# Mutating a minibinder against immunity protein 50

The starting design was a helical minibinder of 77 residues, modelled with its third and fourth helices and the loop between them lying against the target's strands and nearby loops. The target was immunity protein 50 of a polymorphic toxin system from Burkholderiales, possibly a single domain of it. All structures and binding effects described here were computed, not measured.

Target sequence: MTLSYLDFDYSEDYEGAGTFDAMASVSPQQWPALQSEVAQVLTWCQQQFPQGPAPLEDGGDWDYDLQGSEETVAPLALQFNAATGAIERRAGAPGAPRITLTLSVSGSPSFCQALRSAFDLS

Starting binder sequence: MSAIERFLALLSPEQREIAERFFREARANPGRGAEVRRLRRELYAALFYGQGLPLTPETFKLFRAAFVEIYEEAKRQ

Computed backbone of the complex, before any changes:
């Protein structure tokens, strides 16, 4: 299965457990598709490795960390006032928000190999 | 520059102090991957949510690379 939004990078910790980290930044119009993609990955994890999500230190096969934020940008109207020599500024209306999501998925070596194969990850 | 130094260079003085405490604690626990993973989650929240560090491809990549460096240092000990 090919992912459209999540681009994972892989690393290993001291104990041979691995972590896949992905970040995506999308518009509100794209958000439902990103949500669906994250759900596909996490649903696959749950179905294939029912001994999670749980902290690996508690005997879980995999765990995850899903974080997000929303940002808006307000343009500034800037104008030189020749009479005073000052730069005058005024905030414009904020634009549409940009939504950023990070997903970290960690697990045992067998979990990581399976996840890599299922989603064709590096 | 090391990955940790590159990440710290993005930070305000207050943000840098927070990150340095977490990196010191992570380095003090070599061979405890679970502890380092917990510290990574906590530092993520402290910087990106608590301190308002912008979450961008560059900041996330450098944040990640800093922890990869800690893992690699621990393997050499």
């Amino acid at each position: 299965m090919t992912l459209s939004y999540l681009d994972f990078d892989y690393s290993e910790d001291y104990e041979g457990a691995g972590t896949f980290d992905a970040m995506a930044s999308v518009s509100p119009q794209q958000w439902p598709a990103l949500q669906s993609e994250v759900a596909q990955v996490l649903t696959w994890c749950q179905q294939q490795f029912p001994q999670g999500p749980a902290p690996l230190e508690d005997g879980g096969d995999w765990d995850y960390d899903l974080q997000g934020s929303e940002e808006t940008v307000a343009p500034l109207a800037l104008q030189f006032n020749a009479a005073t020599g000052a730069i005058e500024r005024r905030a414009g209306a904020p634009g549409a928000p940009r939504i950023t999501l990070t997903l970290s998925v960690s697990g045992s070596p067998s979990f990581c190999q399976a996840l890599r194969s299922a989603f064709d990850l590096s | 520059m090391s990955a940790i130094e590159r990440f710290l260079a993005l930070l305000s003085p207050e943000q840098r102090e927070i990150a340095e405490r977490f990196f010191r604690e992570a380095r003090a626990n070599p061979g405890r991957g679970a502890e380092v993973r917990r510290l990574r989650r906590e530092l993520y929240a402290a910087l990106f949510y608590g301190q308002g560090l912008p979450l961008t491809p560059e900041t996330f990549k450098l944040f990640r690379a800093a922890f990869v460096e800690i893992y690699e240092e621990a393997k050499r000990q």

The binder's Arg37 formed a salt bridge with target Asp13, while its Arg40 and Arg64 paired with target Asp21. Binder Leu55, Pro57 and Phe60 gathered around target Met23. Binder Tyr44 and Tyr49 lay against target Gln67, and binder Tyr71 rested on target Asp13 and Tyr14. Each mutant was built from, and compared with, the best design up to that point, called the template.

## 1. Glycine 31 to lysine

For the glycine 31 to lysine mutant, the interface was predicted to bind better. In this binder loop, glycine had only grazed target Tyr14 and Glu15, whereas lysine lay against Tyr14. Its long hydrocarbon stem probably suited the aromatic ring, and its positive tip may have suited the acidic surroundings. Lys31 was carried forward.

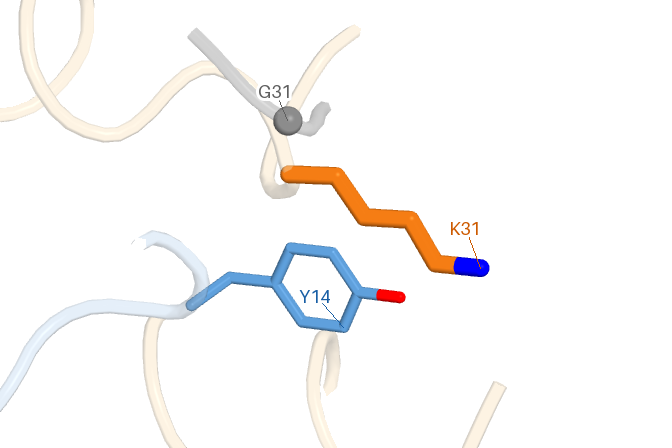
Glycine 31 to lysine beside target Tyr14, with the old side chain in gray, the new one in orange and target residues in blue. Only one of the repeated predictions is pictured each time, with dashes for its possible hydrogen bonds; a bond that most other predictions lack is treated as absent in the text.

## 2. Glycine 33 to leucine

For binding to the target, glycine 33 to leucine was computed to be detrimental. Glycine, in helix 3, had made only glancing contact with target Asp13 and Glu15. Leucine pressed against both and against target Tyr14, which binder Lys75 now reached too. The added contacts did not explain the loss, though a bulky side chain may have crowded this close approach. Gly33 stayed.

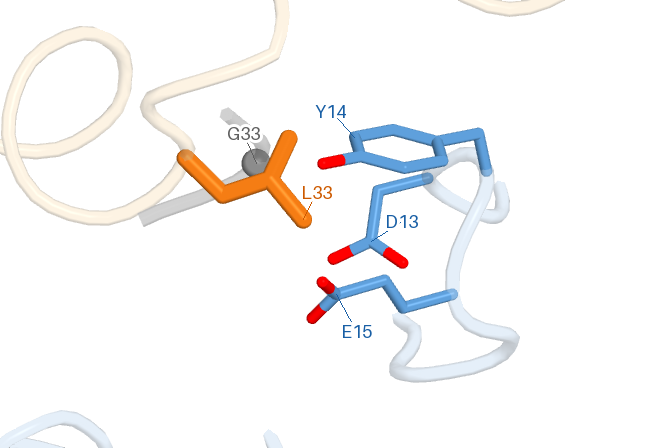
Glycine 33 to leucine, with target Asp13, Tyr14 and Glu15.

## 3. Tyrosine 44 to leucine

Changing tyrosine 44 to leucine had a favorable effect on predicted binding. The tyrosine, in helix 3, had rested on target Gln67 and Thr102 and hydrogen-bonded to the latter, while leucine hardly reached either. However, binder Tyr49 gained hydrogen bonds to the backbone of both residues, along with contact to target Ser69. The smaller side chain may have let this neighbor settle against the strands. Leu44 joined the template.

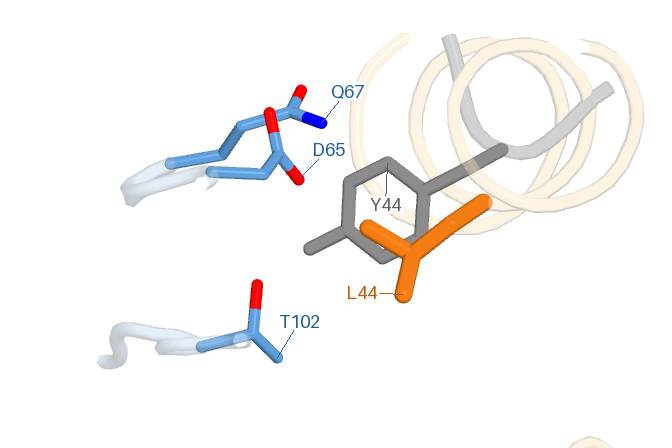
Tyrosine 44 to leucine, with target Asp65, Gln67 and Thr102.

## 4. Phenylalanine 60 to tryptophan

With phenylalanine 60 changed to tryptophan, the modelled binder appeared to outbind the template. Both rings, projecting from helix 4, covered target Asp21, Ala22, Met23 and Thr102. Elsewhere, binder Leu44 closed on target Gln67, and binder Tyr49 lost its hydrogen bonds to Thr102. The broader indole ring may have covered the same patch more fully. Trp60 was carried forward.

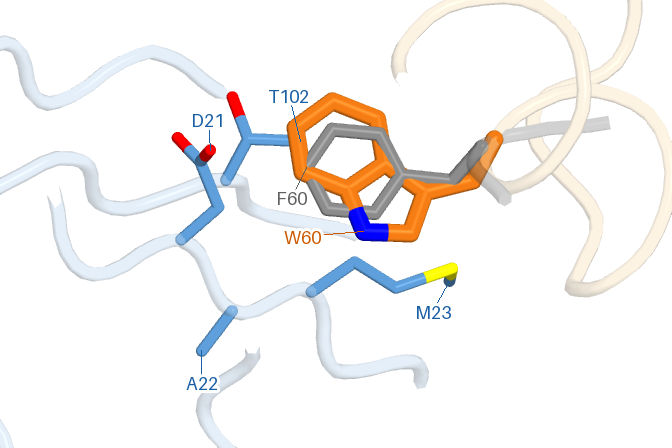
Phenylalanine 60 to tryptophan, with target Asp21, Ala22, Met23 and Thr102.

## 5. Tryptophan 60 to arginine

The complex with the tryptophan 60 to arginine mutant was predicted to hold far less tightly than the template's. Tryptophan had covered the patch around target Met23, but the mutant could not be placed reliably, so its contacts were unknown. A flexible, charged side chain was presumably a poor substitute for an aromatic face, even with target Asp21 nearby. The template kept Trp60.

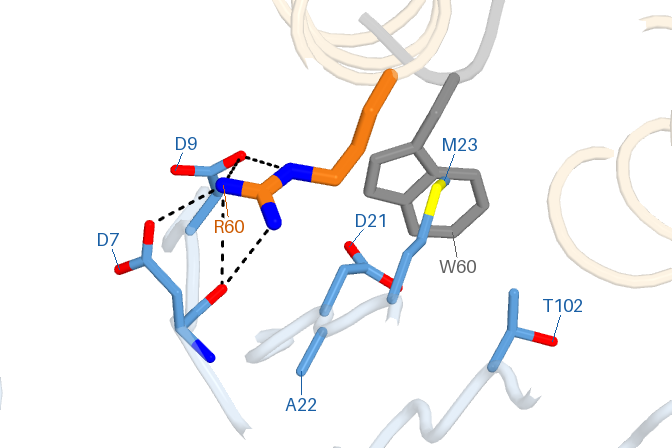
Tryptophan 60 to arginine, with target residues including Asp9, Asp21, Met23 and Thr102.

## 6. Tryptophan 60 to methionine

Taken alone, tryptophan 60 to methionine was expected to weaken binding greatly. Of the patch under the tryptophan, methionine retained only target Met23. Binder Arg64 lost its salt bridge to target Asp21, binder Arg40 its hydrogen bond to target Ser104, and binder Leu44 its contact with target Gln67. Binder Tyr49 regained hydrogen bonds to target Thr102, evidently without compensating. The position seemed to need a broad ring as well as hydrophobicity, and Trp60 stayed.

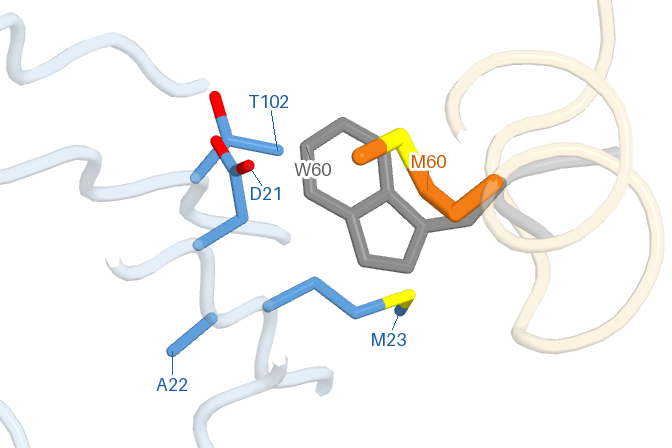
Tryptophan 60 to methionine, with target Asp21, Ala22, Met23 and Thr102.

## 7. Lysine 31 to histidine

For the lysine 31 to histidine mutant, predicted binding was worse. Histidine still leaned on target Tyr14, as lysine had, although binder Tyr71 lost contact with target Glu12. Histidine is shorter and mostly uncharged at neutral pH, so lysine's reach or charge may have mattered beyond simply touching the ring. Lys31 was retained.

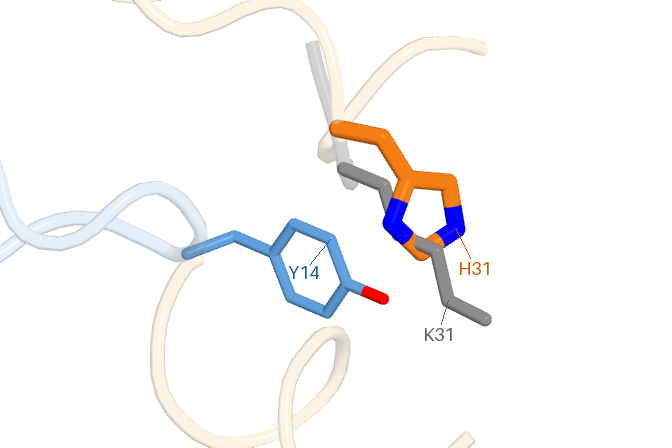
Lysine 31 to histidine, with target Tyr14.

## 8. Arginine 41 to glutamine

For binding to the target, arginine 41 to glutamine was computed to be neutral. Either side chain, on helix 3, rested against target Asp65, and the hydrogen bond from this position's backbone to target Gln67 persisted. Neither interaction required a positive charge, which probably explained the tolerance. With nothing gained, the template kept Arg41.

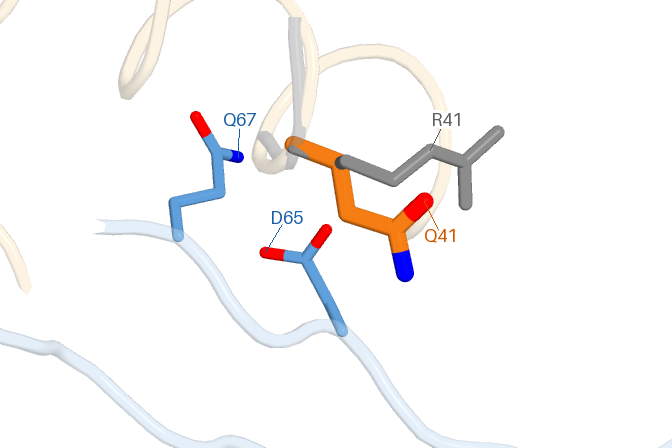
Arginine 41 to glutamine, with target Asp65 and Gln67.

## 9. Alanine 45 to phenylalanine

Changing alanine 45 to phenylalanine was unfavorable for modelled binding. Alanine, in helix 3, had just brushed target Gln67, and phenylalanine made fuller contact with it. That alone did not account for the decline, but covering a polar amide with a ring that offers no conventional hydrogen bond may have carried a cost. Ala45 stayed.

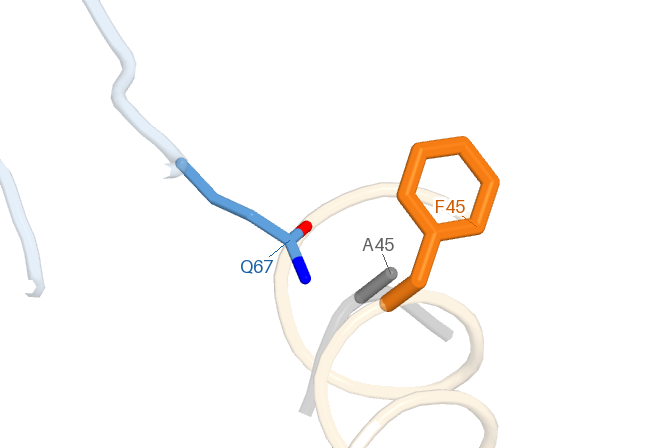
Alanine 45 to phenylalanine, with target Gln67.

## 10. Leucine 55 to proline

With leucine 55 changed to proline, the binder was predicted to fall far short of the template. From the loop between helices 3 and 4, leucine had spanned target Met23, Thr100 and Thr102, whereas proline reached only Thr100. Binder Leu44 also slipped off target Gln67, though binder Tyr49 gained hydrogen bonds to Thr102. Proline probably removed useful nonpolar packing and may have reshaped the loop. Leu55 was kept.

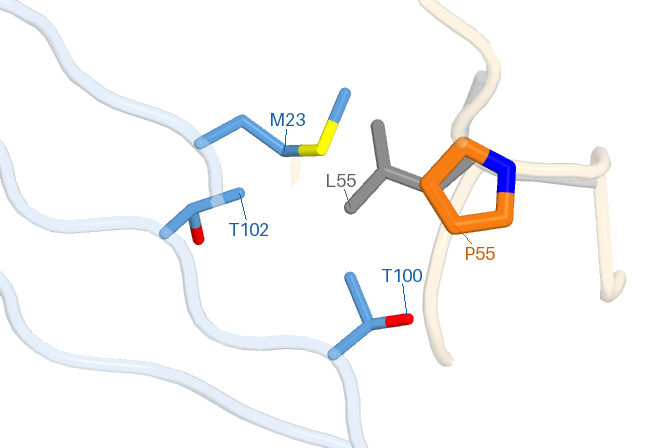
Leucine 55 to proline, with target Met23, Thr100 and Thr102.

## 11. Arginine 64 to proline

The complex with the arginine 64 to proline mutant was computed to be much weaker than the template's. Arginine had reached from helix 4 to form salt bridges with target Asp9 and Asp21, while proline scarcely met Asp21. Among other shifts, binder Arg40 moved its hydrogen bond from target Ser104 to Ser11, and the backbone of binder Gly33 lost its bond to target Glu15. Because proline also disrupts helices, lost charge pairing and backbone strain could both have contributed. Arg64 stayed.

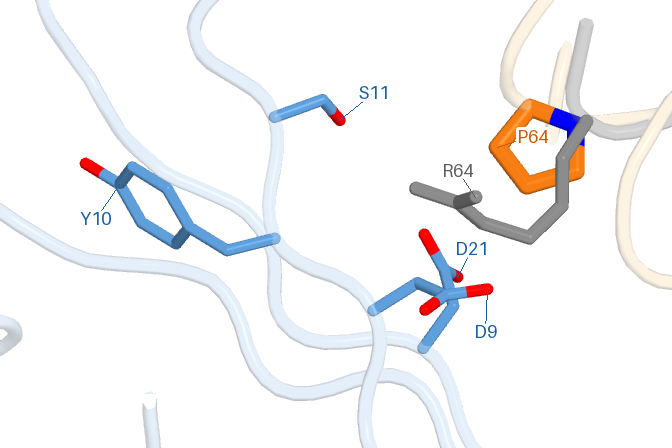
Arginine 64 to proline, with target Asp9, Tyr10, Ser11 and Asp21.

## 12. Lysine 31 to valine

On its own, lysine 31 to valine was expected to loosen binding. The short, branched valine only skimmed target Tyr14, against which lysine had rested. Together with glycine and histidine, it suggested that this loop position preferred a long, positively charged side chain. The template was unchanged.

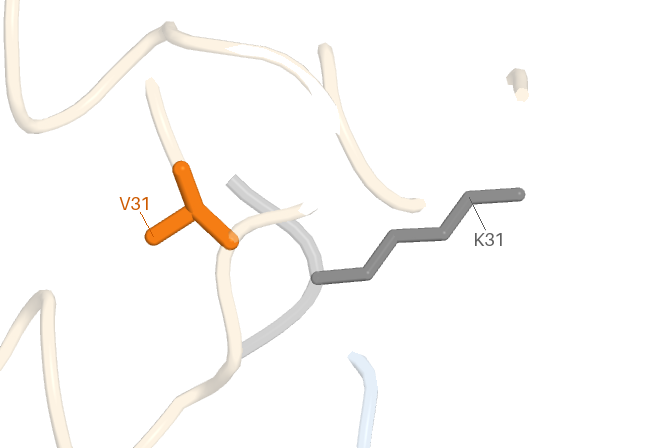
Lysine 31 to valine, with the old binder laid onto the new pose and no target residue close enough to draw.

## 13. Tyrosine 71 to arginine

For the tyrosine 71 to arginine mutant, the interface was predicted to bind far worse. Tyrosine, in helix 4, had lain against target Glu12 and Asp13. Arginine kept those contacts, hydrogen-bonded to the backbone of both and formed a salt bridge with Glu12. Elsewhere, binder Tyr49 gained a hydrogen bond to target Thr102, but binder Arg40, Leu44 and Ala74 lost interactions with target Ser104, Gln67 and Tyr14, respectively. The attractive local pairing may have come at the expense of the overall fit. The mutation was dropped.

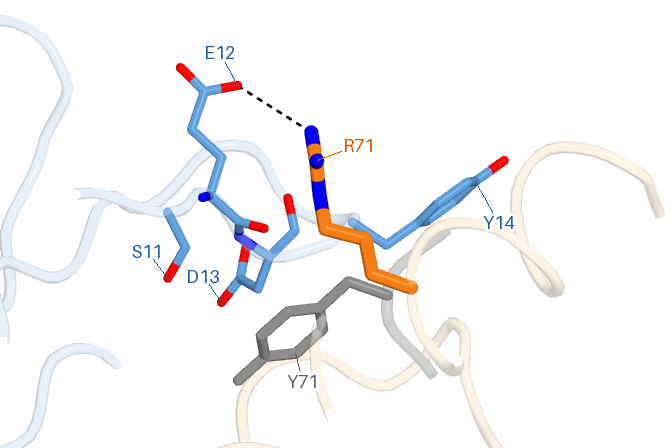
Tyrosine 71 to arginine, with target Ser11, Glu12, Asp13 and Tyr14.

## 14. Tyrosine 49 to isoleucine and lysine 75 to phenylalanine

For predicted binding, tyrosine 49 to isoleucine combined with lysine 75 to phenylalanine was strongly detrimental. Tyr49, in helix 3, had stretched along target Gln67, Gly68 and Ser69, which isoleucine hardly reached. In helix 4, Lys75 had only grazed the target, whereas phenylalanine settled on target Tyr14. Binder Tyr71 also lost contact with target Glu12. Losing the ring along the strand was a plausible cause, but the effects of the two mutations could not be separated. Neither was kept.

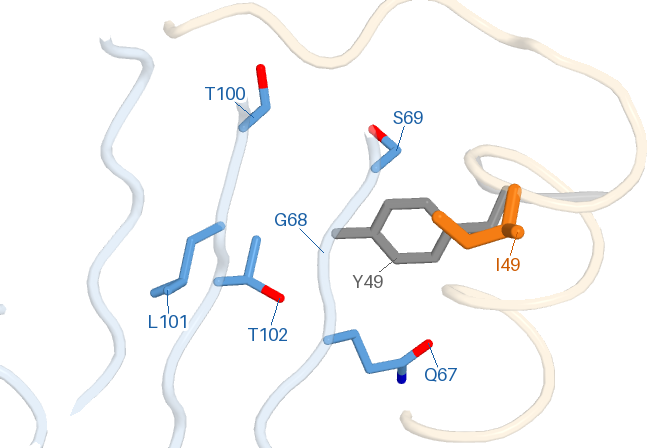
Tyrosine 49 to isoleucine, with target Gln67 to Ser69 and Thr100 to Thr102.

## 15. Tryptophan 60 to phenylalanine and tyrosine 71 to leucine

Pairing tryptophan 60 to phenylalanine with tyrosine 71 to leucine was favorable for computed binding. The restored Phe60 covered the same target residues as tryptophan, while Leu71 kept contact with target Asp13 and gave up Glu12.

This design differed from mutant 3 only by Leu71, yet it surpassed a template that had itself beaten mutant 3. That implied a benefit from leucine when Phe60 was present, although the contacts did not reveal why. Whether reverting position 60 helped was unknown, since Trp60 was never tried with Leu71. Both mutations were carried forward.

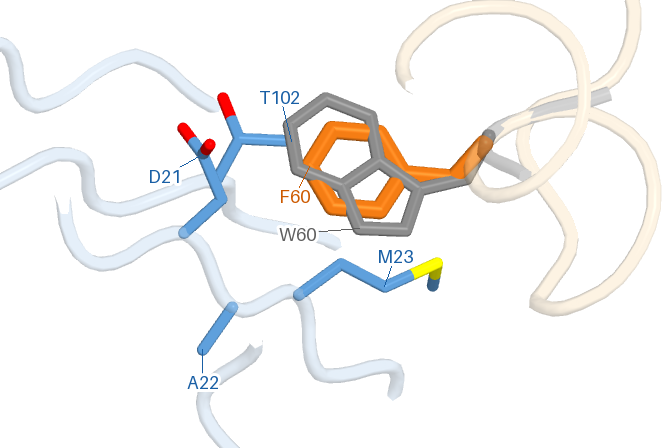
Tryptophan 60 to phenylalanine, with target Asp21, Ala22, Met23 and Thr102.

## 16. Arginine 40 to tryptophan and leucine 44 to alanine

With arginine 40 to tryptophan and leucine 44 to alanine in place, the modelled binder appeared to underperform the template by a wide margin. Arg40 had formed a salt bridge with target Asp21, and Leu44 had rested on target Gln67. Neither replacement kept a consistent contact, and the backbone of binder Arg41 lost its hydrogen bond to Gln67. This stretch of helix 3 seemed to lose its grip, though neither mutation could be blamed alone. Both were discarded.

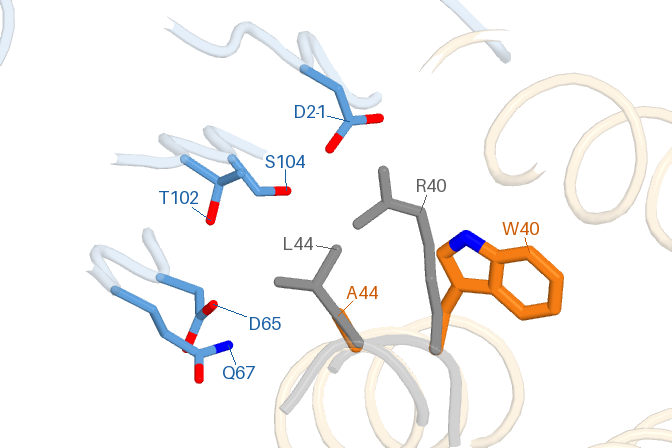
Arginine 40 to tryptophan and leucine 44 to alanine, with target Asp21, Asp65, Gln67, Thr102 and Ser104.

## 17. Alanine 46 to arginine

The complex with the alanine 46 to arginine mutant was predicted to hold more tightly than the template's. Neither residue at this helix 3 position made lasting contact with the target, so direct interactions did not explain the gain. Longer-range attraction to the acidic target, or an effect on the binder's own fold, was possible. Arg46 entered the template.

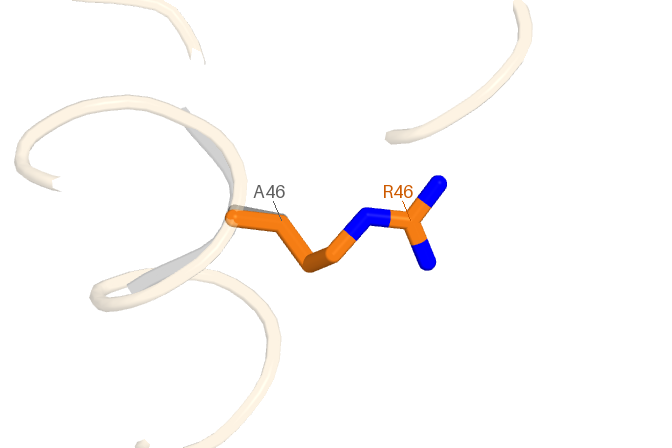
Alanine 46 to arginine, with no target residue near enough to be shown.

## 18. Arginine 37 to leucine

Taken alone, the arginine 37 to leucine mutant was expected to bind about as tightly as the template. The salt bridge from helix 3 to target Asp13 disappeared, and leucine lightly brushed target Thr19, Leu56 and Ser106. Binder Ala34 gained contact with Leu56, while binder Gly33 lost its backbone hydrogen bond to target Glu15. Perhaps the bridge had contributed little, or the new contacts offset its loss. Arg37 stayed.

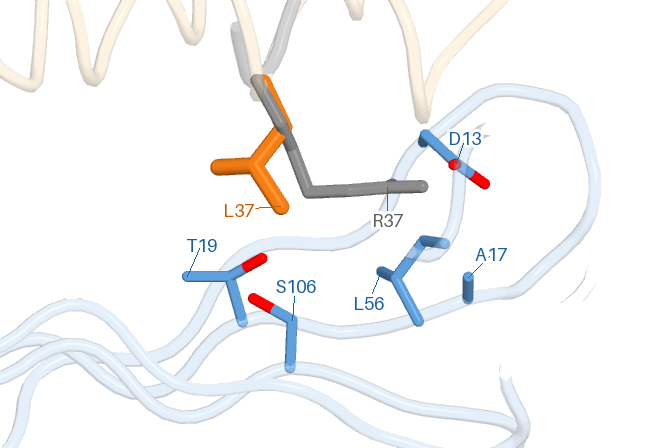
Arginine 37 to leucine, with target Asp13, Ala17, Thr19, Leu56 and Ser106.

## The final design

The best design overall was mutant 17, predicted to bind far better than the start and modelled with a confident interface. It carried glycine 31 to lysine, tyrosine 44 to leucine, alanine 46 to arginine and tyrosine 71 to leucine, with position 60 back at its original phenylalanine.

Final binder sequence: MSAIERFLALLSPEQREIAERFFREARANPKRGAEVRRLRRELLARLFYGQGLPLTPETFKLFRAAFVEILEEAKRQ

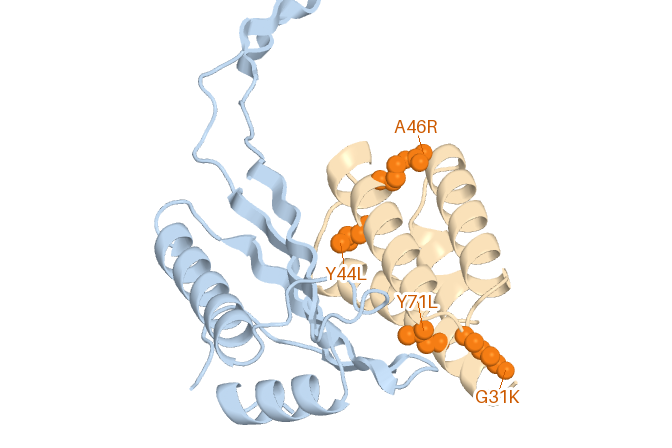
The whole final complex, with the target in pale blue, the binder in pale orange and the side chains that differ from the start as orange spheres.

## What this target wants from a binder

The predictions favored nonpolar cover around target Met23 and Thr102, supplied by an aromatic ring at binder position 60 and leucine at 55, with Pro57 alongside. Next to this patch, binder Arg64 paired with target Asp9 and Asp21, binder Arg40 also engaged Asp21, and binder Tyr49 lay along target Gln67 to Ser69. These looked worth preserving, although Arg64 was replaced only by proline, and Arg40 and Tyr49 only in double mutants.

Elsewhere on the binder, the predictions favored a long, positive side chain at 31 beside target Tyr14, leucine over tyrosine at 44 and 71, and arginine at 46. Position 37 tolerated leucine, and 41 tolerated glutamine. The predictions disfavored bulky hydrophobic residues at 33 and 45, proline at 55 or 64, nonaromatic residues at 60 and arginine at 71. Extra contacts at a mutated position were an unreliable guide to predicted binding, which seemed to depend on how the whole interface fitted together.